# Designing a minibinder against a helix-turn-helix regulator

The starting design is a 94-residue, three-helix minibinder, and its target is a helix-turn-helix transcriptional regulator from Bacillales.

Target sequence: MSFKVHLSKLLGERKMKISDLVNATGLHRNGLSKLYNENTDGIKFETLEKICKALNCEIADLLEIILAIIKSNHISAAA

Starting design: SSIKEQIVKVMKKAVDKEIDATIEVLKKLGGVSKEAKNALNNAGDEGVDVFEKMLDDDDDDASSMLNKQKKMNKIVQKKVEKVLKAQQKAIKNQ

Computed backbone of the complex, before any changes:
């Protein structure tokens, strides 16, 4: 997975349910449920913005990008 | 700042972290030249710049971002591999 969306963590920290976020954002429940379970292959930036506004958090709190630029065997060969 | 700018900042942070980790491993394995360190940082910066420019071309969503991230990652990987090969050759010639 090249990125994580930390929706379940942020809702848990705030003791909020998905239904609370539906009410606060107007977003579709099915879309939020997929995002909560990390079962999505895409999300619009507008959706990320609405969630961050509702949770009073920044994009960096919600979105984490995970990279693996170099394999360890390439580094060992360079030594 | 715009959502695009915030996404680029998150990407730059992730890339810088990976480049810094690579430099630290090289230091432990026998050192890293100033030239290699600069080349690695430049590879990271060039990748983030390509990613930012790709964000301007399409609809802004996470699926589009994922494809742009994969494309950027391949570019950076190739540049880093070139630096590592040059560093390895320099070490062998010492």
């Amino acid at each position: 997975m090249s990125f994580k969306v930390h929706l379940s963590k942020l809702l848990g920290e705030r003791k909020m349910k998905i239904s609370d976020l539906v009410n606060a954002t107007g977003l579709h429940r099915n879309g939020l449920s997929k995002l909560y379970n990390e079962n999505t292959d895409g999300i619009k930036f507008e959706t990320l913005e609405k969630i961050c506004k509702a949770l009073n958090c920044e994009i960096a709190d919600l979105l984490e990008i995970i990279l693996a630029i170099i394999k360890s065997n390439h580094i060992s060969a360079a030594a | 700042s715009s959502i695009k700018e915030q996404i680029v900042k998150v990407m730059k942070k992730a890339v810088d972290k990976e480049i810094d980790a690579t430099i630290e491993v090289l230091k432990k394995l026998g050192g890293v030249s100033k030239e290699a360190k600069n080349a690695l940082n430049n590879a990271g910066d060039e990748g983030v710049d390509v990613f930012e420019k790709m964000l301007d071309d399409d609809d802004d969503d996470a699926s589009s971002m994922l494809n742009k991230q994969k494309k950027m990652n391949k570019i950076v990987q190739k540049k880093v591999e070139k630096v590592l090969k040059a560093q390895q050759k320099a070490i062998k010639n010492q």

The binder's first and third helices make most of the interface. Binder I3, I7, L55 and M65 gather around target F45. Binder V10, M11, A14, V15 and E18 follow a hydrophobic stretch from target A60 to I69, and both helices continue alongside the target's C-terminal end.

All structures and outcomes here come from a prediction model, so real binding may differ. Each design is compared with the current lead, initially the starting design, and substitutions always refer to the binder.

## I7V/L26F/L29V/S63N

In helix 1, I7 rests on target F45, L26 grazes target I75 and A78, and L29 meets target I75 and A79. S63 in helix 3 has no stable partner. What happens when all four change?

Result: Predicted binding is about the same. V7 keeps target F45, while F26, V29 and N63 only brush the target. The shorter side chain at position 7 appears sufficient.

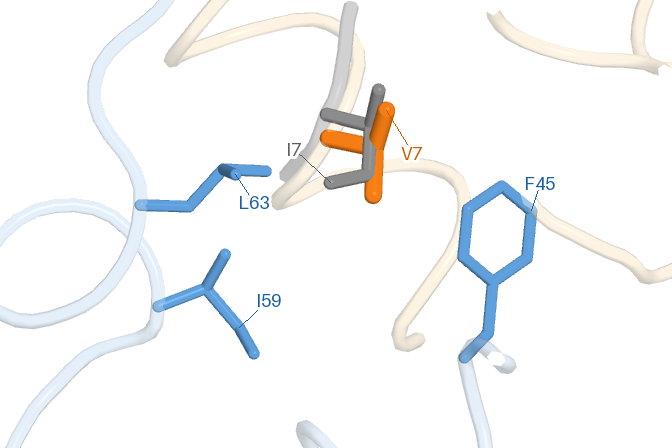
I7V beside target F45, I59 and L63, with the old side chain gray, the new one orange and target residues blue. These views use one predicted model apiece and draw its polar contacts as dashes; a bond that most other predictions lack is treated as absent in the text.

## V80A

V80 in helix 3 leans on target I70. How does alanine compare?

Result: The model predicts little change. A80 still reaches target I70, suggesting that one methyl group is enough here.

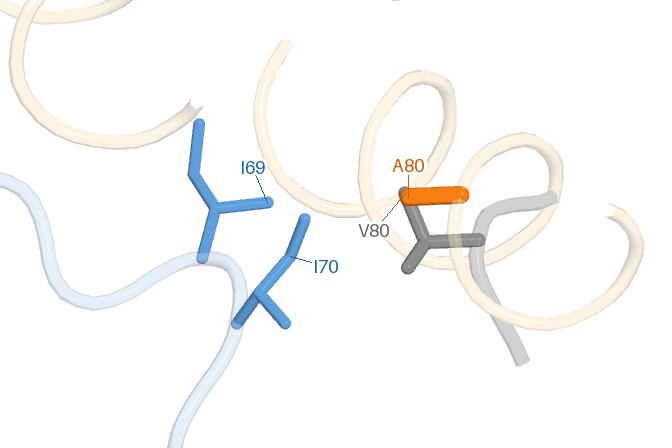
V80A with target I69 and I70.

## E18F/L26Y/L55I/Q88M

E18 lies against target L67 and I69, L26 skims target I75 and A78, and L55 in helix 2 touches target F45. Q88 contacts target A78 and hydrogen-bonds to the target's A77 backbone. How do these four replacements fare?

Result: Together they are predicted to impair binding. The model cannot place the binder reliably, and no single substitution can be blamed.

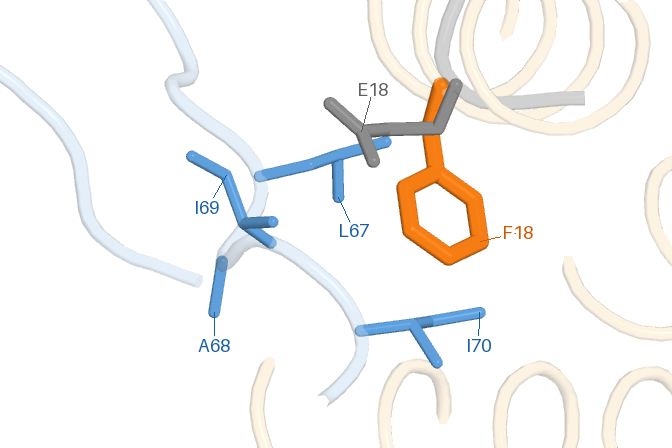
E18F with target L67, A68, I69 and I70.

## E18V

What if only E18 changes, putting valine beside target L67 and I69?

Result: This design is predicted to bind worse, again with an uncertain pose. Hydrophobic neighbors do not guarantee that a hydrophobic residue fits. Glutamate may work because its long stem packs while its charged tip stays in water.

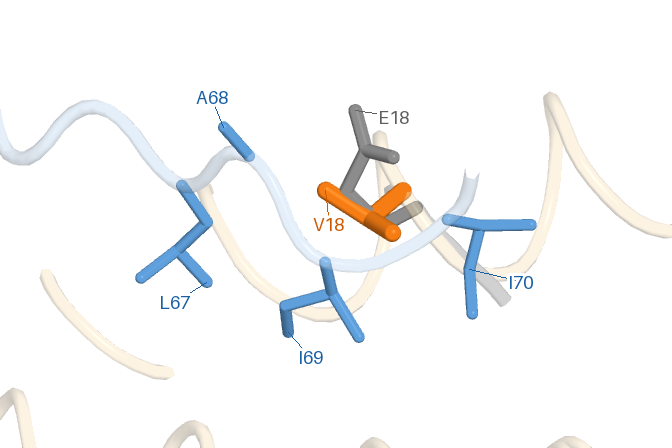
E18V with target L67, A68, I69 and I70.

## Q77M

Q77 in helix 3 contacts target I69 and hydrogen-bonds to the backbone of target A68 and I69. What does methionine do here?

Result: Predicted binding holds steady. M77 keeps the packing but cannot make those hydrogen bonds, so they seem dispensable.

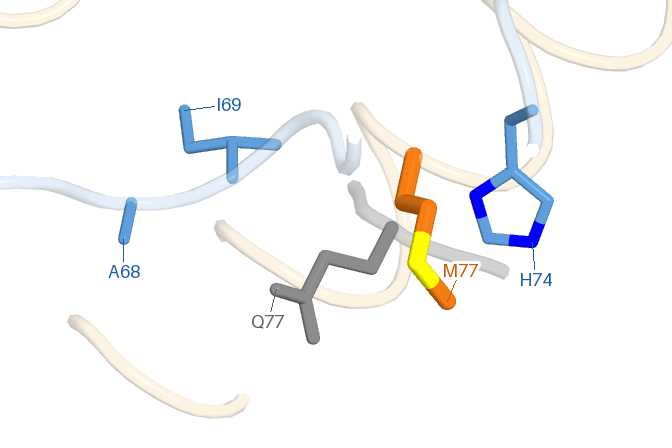
Q77M with target A68, I69 and H74.

## L84V

Toward the end of helix 3, L84 sits against target H74 and A78. What follows from shortening it?

Result: L84V is predicted to improve binding and becomes the current lead. V84 only grazes target I75, binder Q88 loses its hold on target A77 and A78, and binder L29 leaves target A79. These losses do not explain the gain, though less bulk may let the helices settle more comfortably.

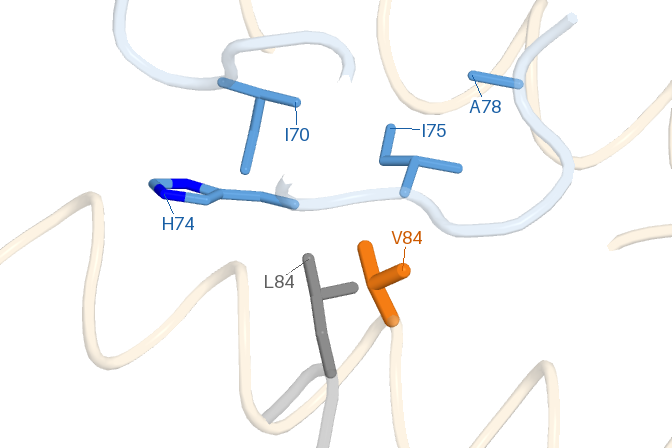
L84V with target I70, H74, I75 and A78.

## Q6E/L29N/M65Q/L66R

In the current lead, Q6 touches target I59, L29 target I75 and M65 target F45, while L66 just reaches target S2. How does a more polar set perform?

Result: The set is predicted to bind about as well. E6 and R66 add hydrogen bonds to the backbone of target I59 and D41, respectively, and Q65 keeps target F45. However, N29 leaves target I75 and binder E18 leaves target L67, so gains and losses may cancel.

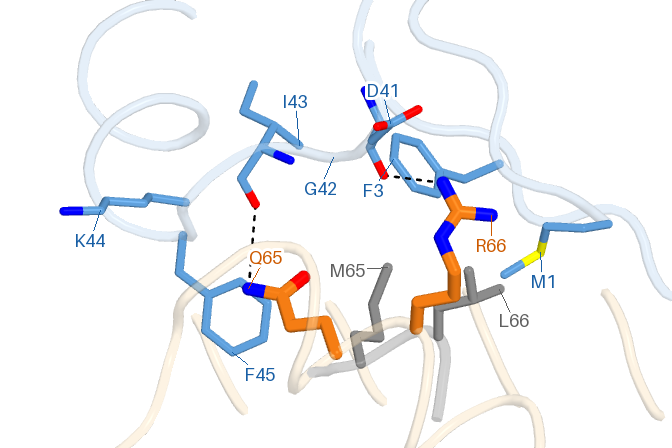
L66R and M65Q with target M1, F3, D41, G42, I43, K44 and F45.

## L66K

What about changing only L66, the helix 3 residue that skims target S2?

Result: No clear shift in binding is predicted. K66 lies against target D41, but pairing opposite charges may bring little where water competes for both.

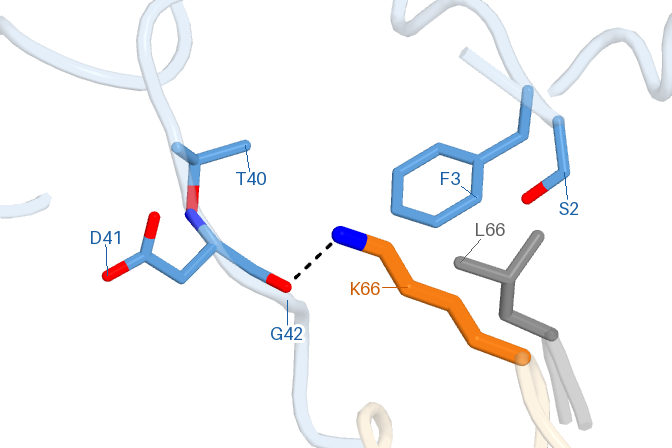
L66K with target S2, F3, T40, D41 and G42.

## E81D

E81 in helix 3 now only brushes target I70 and H74. Does a shorter acid make a difference?

Result: Predicted binding stays level. D81 hydrogen-bonds to target H74, a bond perhaps too exposed to count for much.

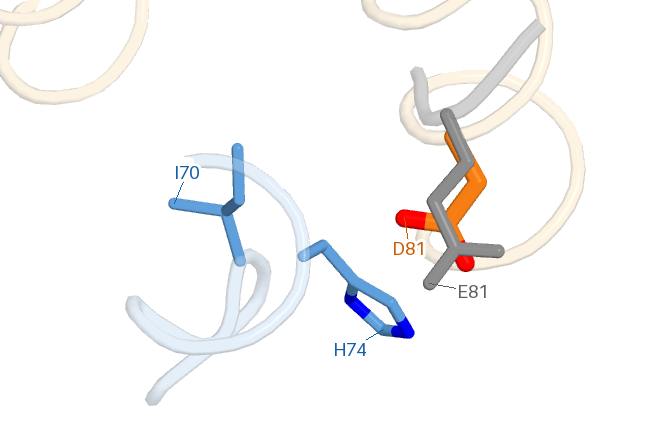
E81D with target I70 and H74.

## M11N/D61L/M65V/Q77M

M11 rests on target I65, the loop residue D61 on target K44, and M65 on target F45. Q77 contacts target I69 and bonds to the nearby backbone. What is the effect of replacing all four?

Result: The combination is predicted to impair binding and yields no reliable pose. Q77M was neutral alone, which points toward the others. Polar N11 against a hydrophobic strand is one plausible cause, but it is not isolated.

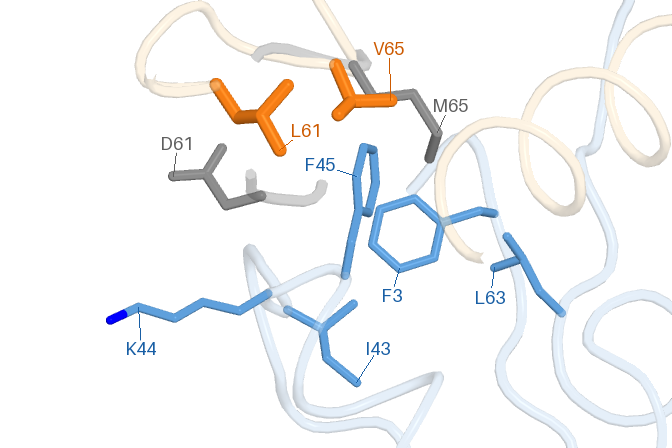
M65V and D61L, laid onto the earlier design's pose, with target F3, I43, K44, F45 and L63.

## D59F

D59, in the loop before helix 3, makes glancing contact with target F45. How does an aromatic ring do there?

Result: Binding is predicted to stay much the same. F59 does pack against target F45, but that ring already has binder partners and may gain little from another.

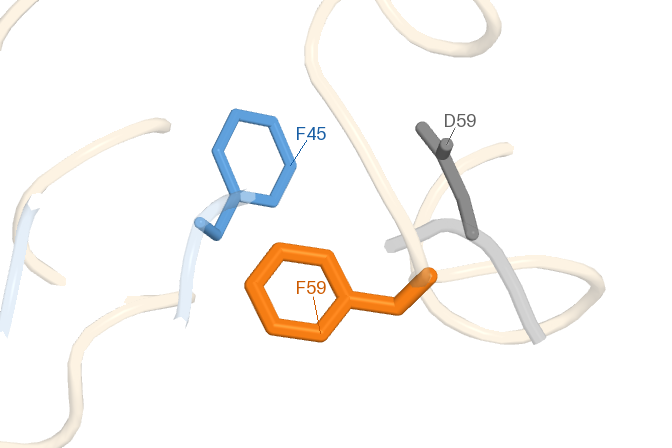
D59F with target F45.

## A14E

A14 in helix 1 faces target I65 and L67. What happens with glutamate in its place?

Result: A14E is predicted to bind worse, and its placement becomes uncertain. A larger, charged side chain probably crowds this hydrophobic spot and is costly to bury.

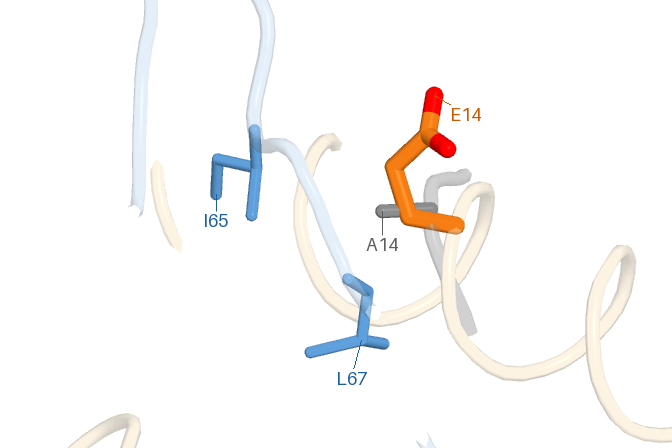
A14E with target I65 and L67.

## Q69I

Binder Q69 in helix 3 lies against target L67 in the current lead. How does isoleucine compare?

Result: Q69I is predicted to improve binding greatly and is carried forward. The new side chain packs against target M1, F3 and I65. Binder I7 also gains target L63, M11 gains target L67, and K70 gains target M1. Isoleucine likely fills a hydrophobic patch that suited the polar amide poorly, helping both helices seat.

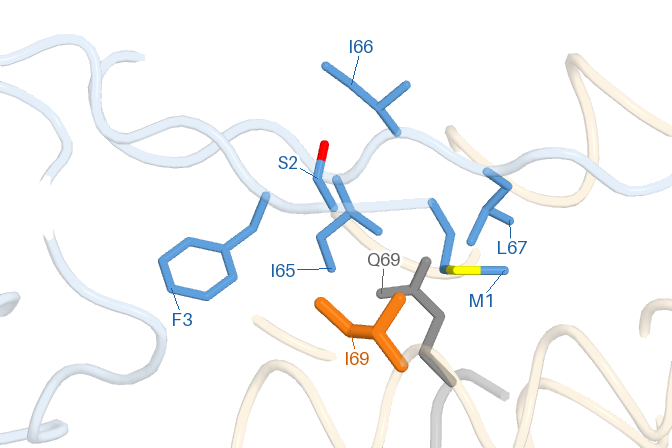
Q69I with target M1, S2, F3, I65, I66 and L67.

## D60E

The loop residue D60 has only a light contact with target K44. Does lengthening it matter?

Result: The binding prediction hardly moves. E60 finds no lasting partner, suggesting that this contact contributes little.

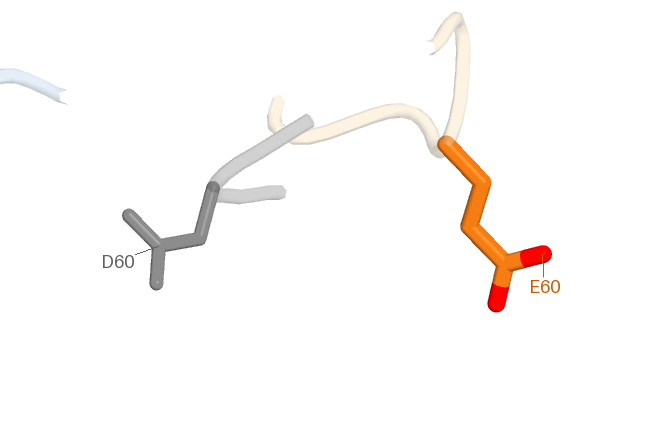
D60E, with the old binder laid onto the new pose and no target residue close enough to draw.

## E18N/N41L/N73D/V84I

E18 packs against target L67 and I69 and now bonds to the latter's backbone. N73 in helix 3 touches target M1 and L67 and bonds to the target's A68 backbone. V84 now rests on target I75, while N41 in helix 2 has no regular contact. Where do these four substitutions take the design?

Result: It is predicted to bind far worse. N18 and D73 keep their packing but lose the backbone hydrogen bonds. I84 only skims target I70 and I75, L41 remains unengaged, and binder I7 loses target L63. Aspartate cannot donate a side-chain hydrogen bond as asparagine does, and position 18 again lacks its long stem. Either could contribute, but their effects cannot be separated.

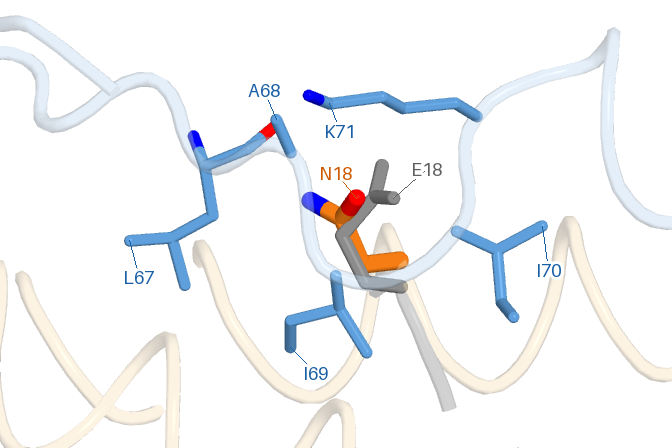
E18N with target L67, A68, I69, I70 and K71.

## I3V/I7V/T22I/L66S

In helix 1, I3 contacts target F45, E49 and I59, I7 contacts target F45 and L63, and T22 meets target I70. L66 now lies against target D41. What comes of trimming three side chains and enlarging one?

Result: This design is predicted to bind better and takes over as the current lead. Both valines keep target F45, although V3 gives up target I59. I22 spans target I70 and I75. S66 hydrogen-bonds to target S2, and its backbone bonds to that of target D41, while binder E18 loses its backbone bond. Broader packing at 22 and a closer approach at 66 are plausible reasons, though neither is tested alone.

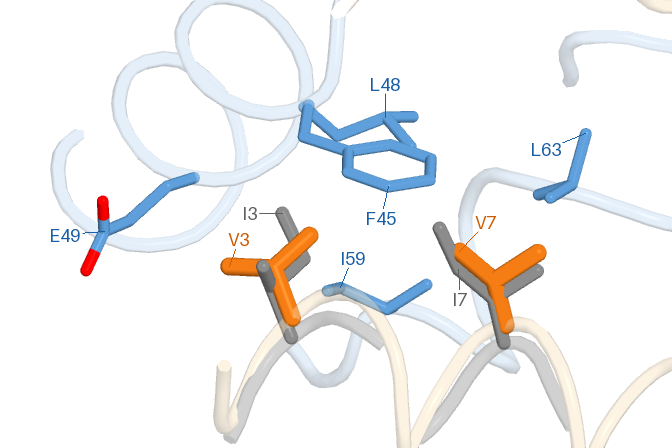
I3V and I7V with target F45, L48, E49, I59 and L63.

## Q88R

Near the end of helix 3, Q88 touches target A78. What does arginine do there?

Result: Predicted binding is essentially unchanged. R88 also reaches target A79, while binder N73 loses its packing on target L67. Extra contact at the target's tip seems to offer little.

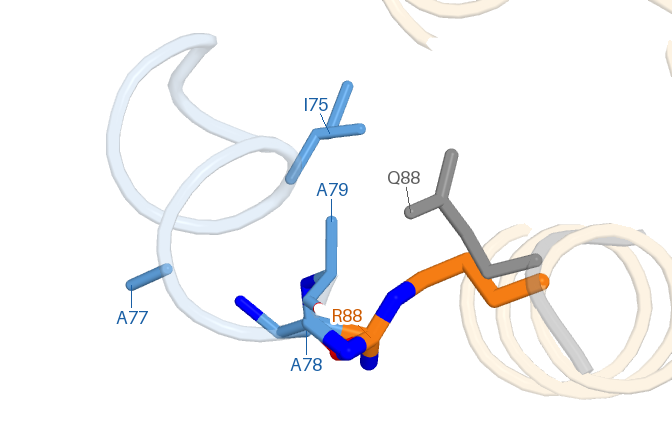
Q88R with target I75, A77, A78 and A79.

## What this target wants from a binder

The best design carries I3V/I7V/T22I/L66S/Q69I/L84V. It is predicted to bind far better than the start, with a confidently modelled interface.

Final design: SSVKEQVVKVMKKAVDKEIDAIIEVLKKLGGVSKEAKNALNNAGDEGVDVFEKMLDDDDDDASSMSNKIKKMNKIVQKKVEKVVKAQQKAIKNQ

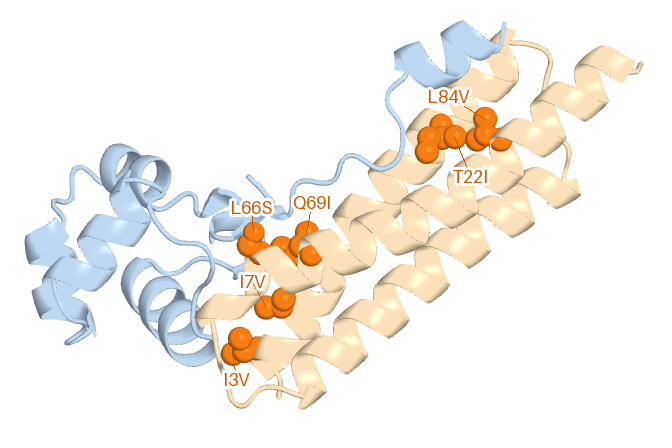
The final complex, with the target pale blue, the binder pale orange and side chains that differ from the start as orange spheres.

The predictions favor hydrophobic coverage of target F3, F45 and the stretch from L63 to I70. The clearest preference is isoleucine over glutamine at binder position 69, against target F3 and I65. Binder V3, V7 and L55 cover target F45, while V10, M11, A14 and V15 follow the target's strand and the loop beyond it.

Around that core, the predictions favor a small, uncharged residue at binder position 14, glutamate at 18 and valine over leucine at 84. Isoleucine at 22, serine at 66 and asparagine at 73 are worth keeping, although the evidence comes only from grouped substitutions.

They argue against placing a bulky charge at binder position 14, or making 18 hydrophobic simply because its neighbors are. Added contacts at peripheral binder positions 59, 81 and 88 bring no clear predicted gain, so fitting the central hydrophobic surface comes first.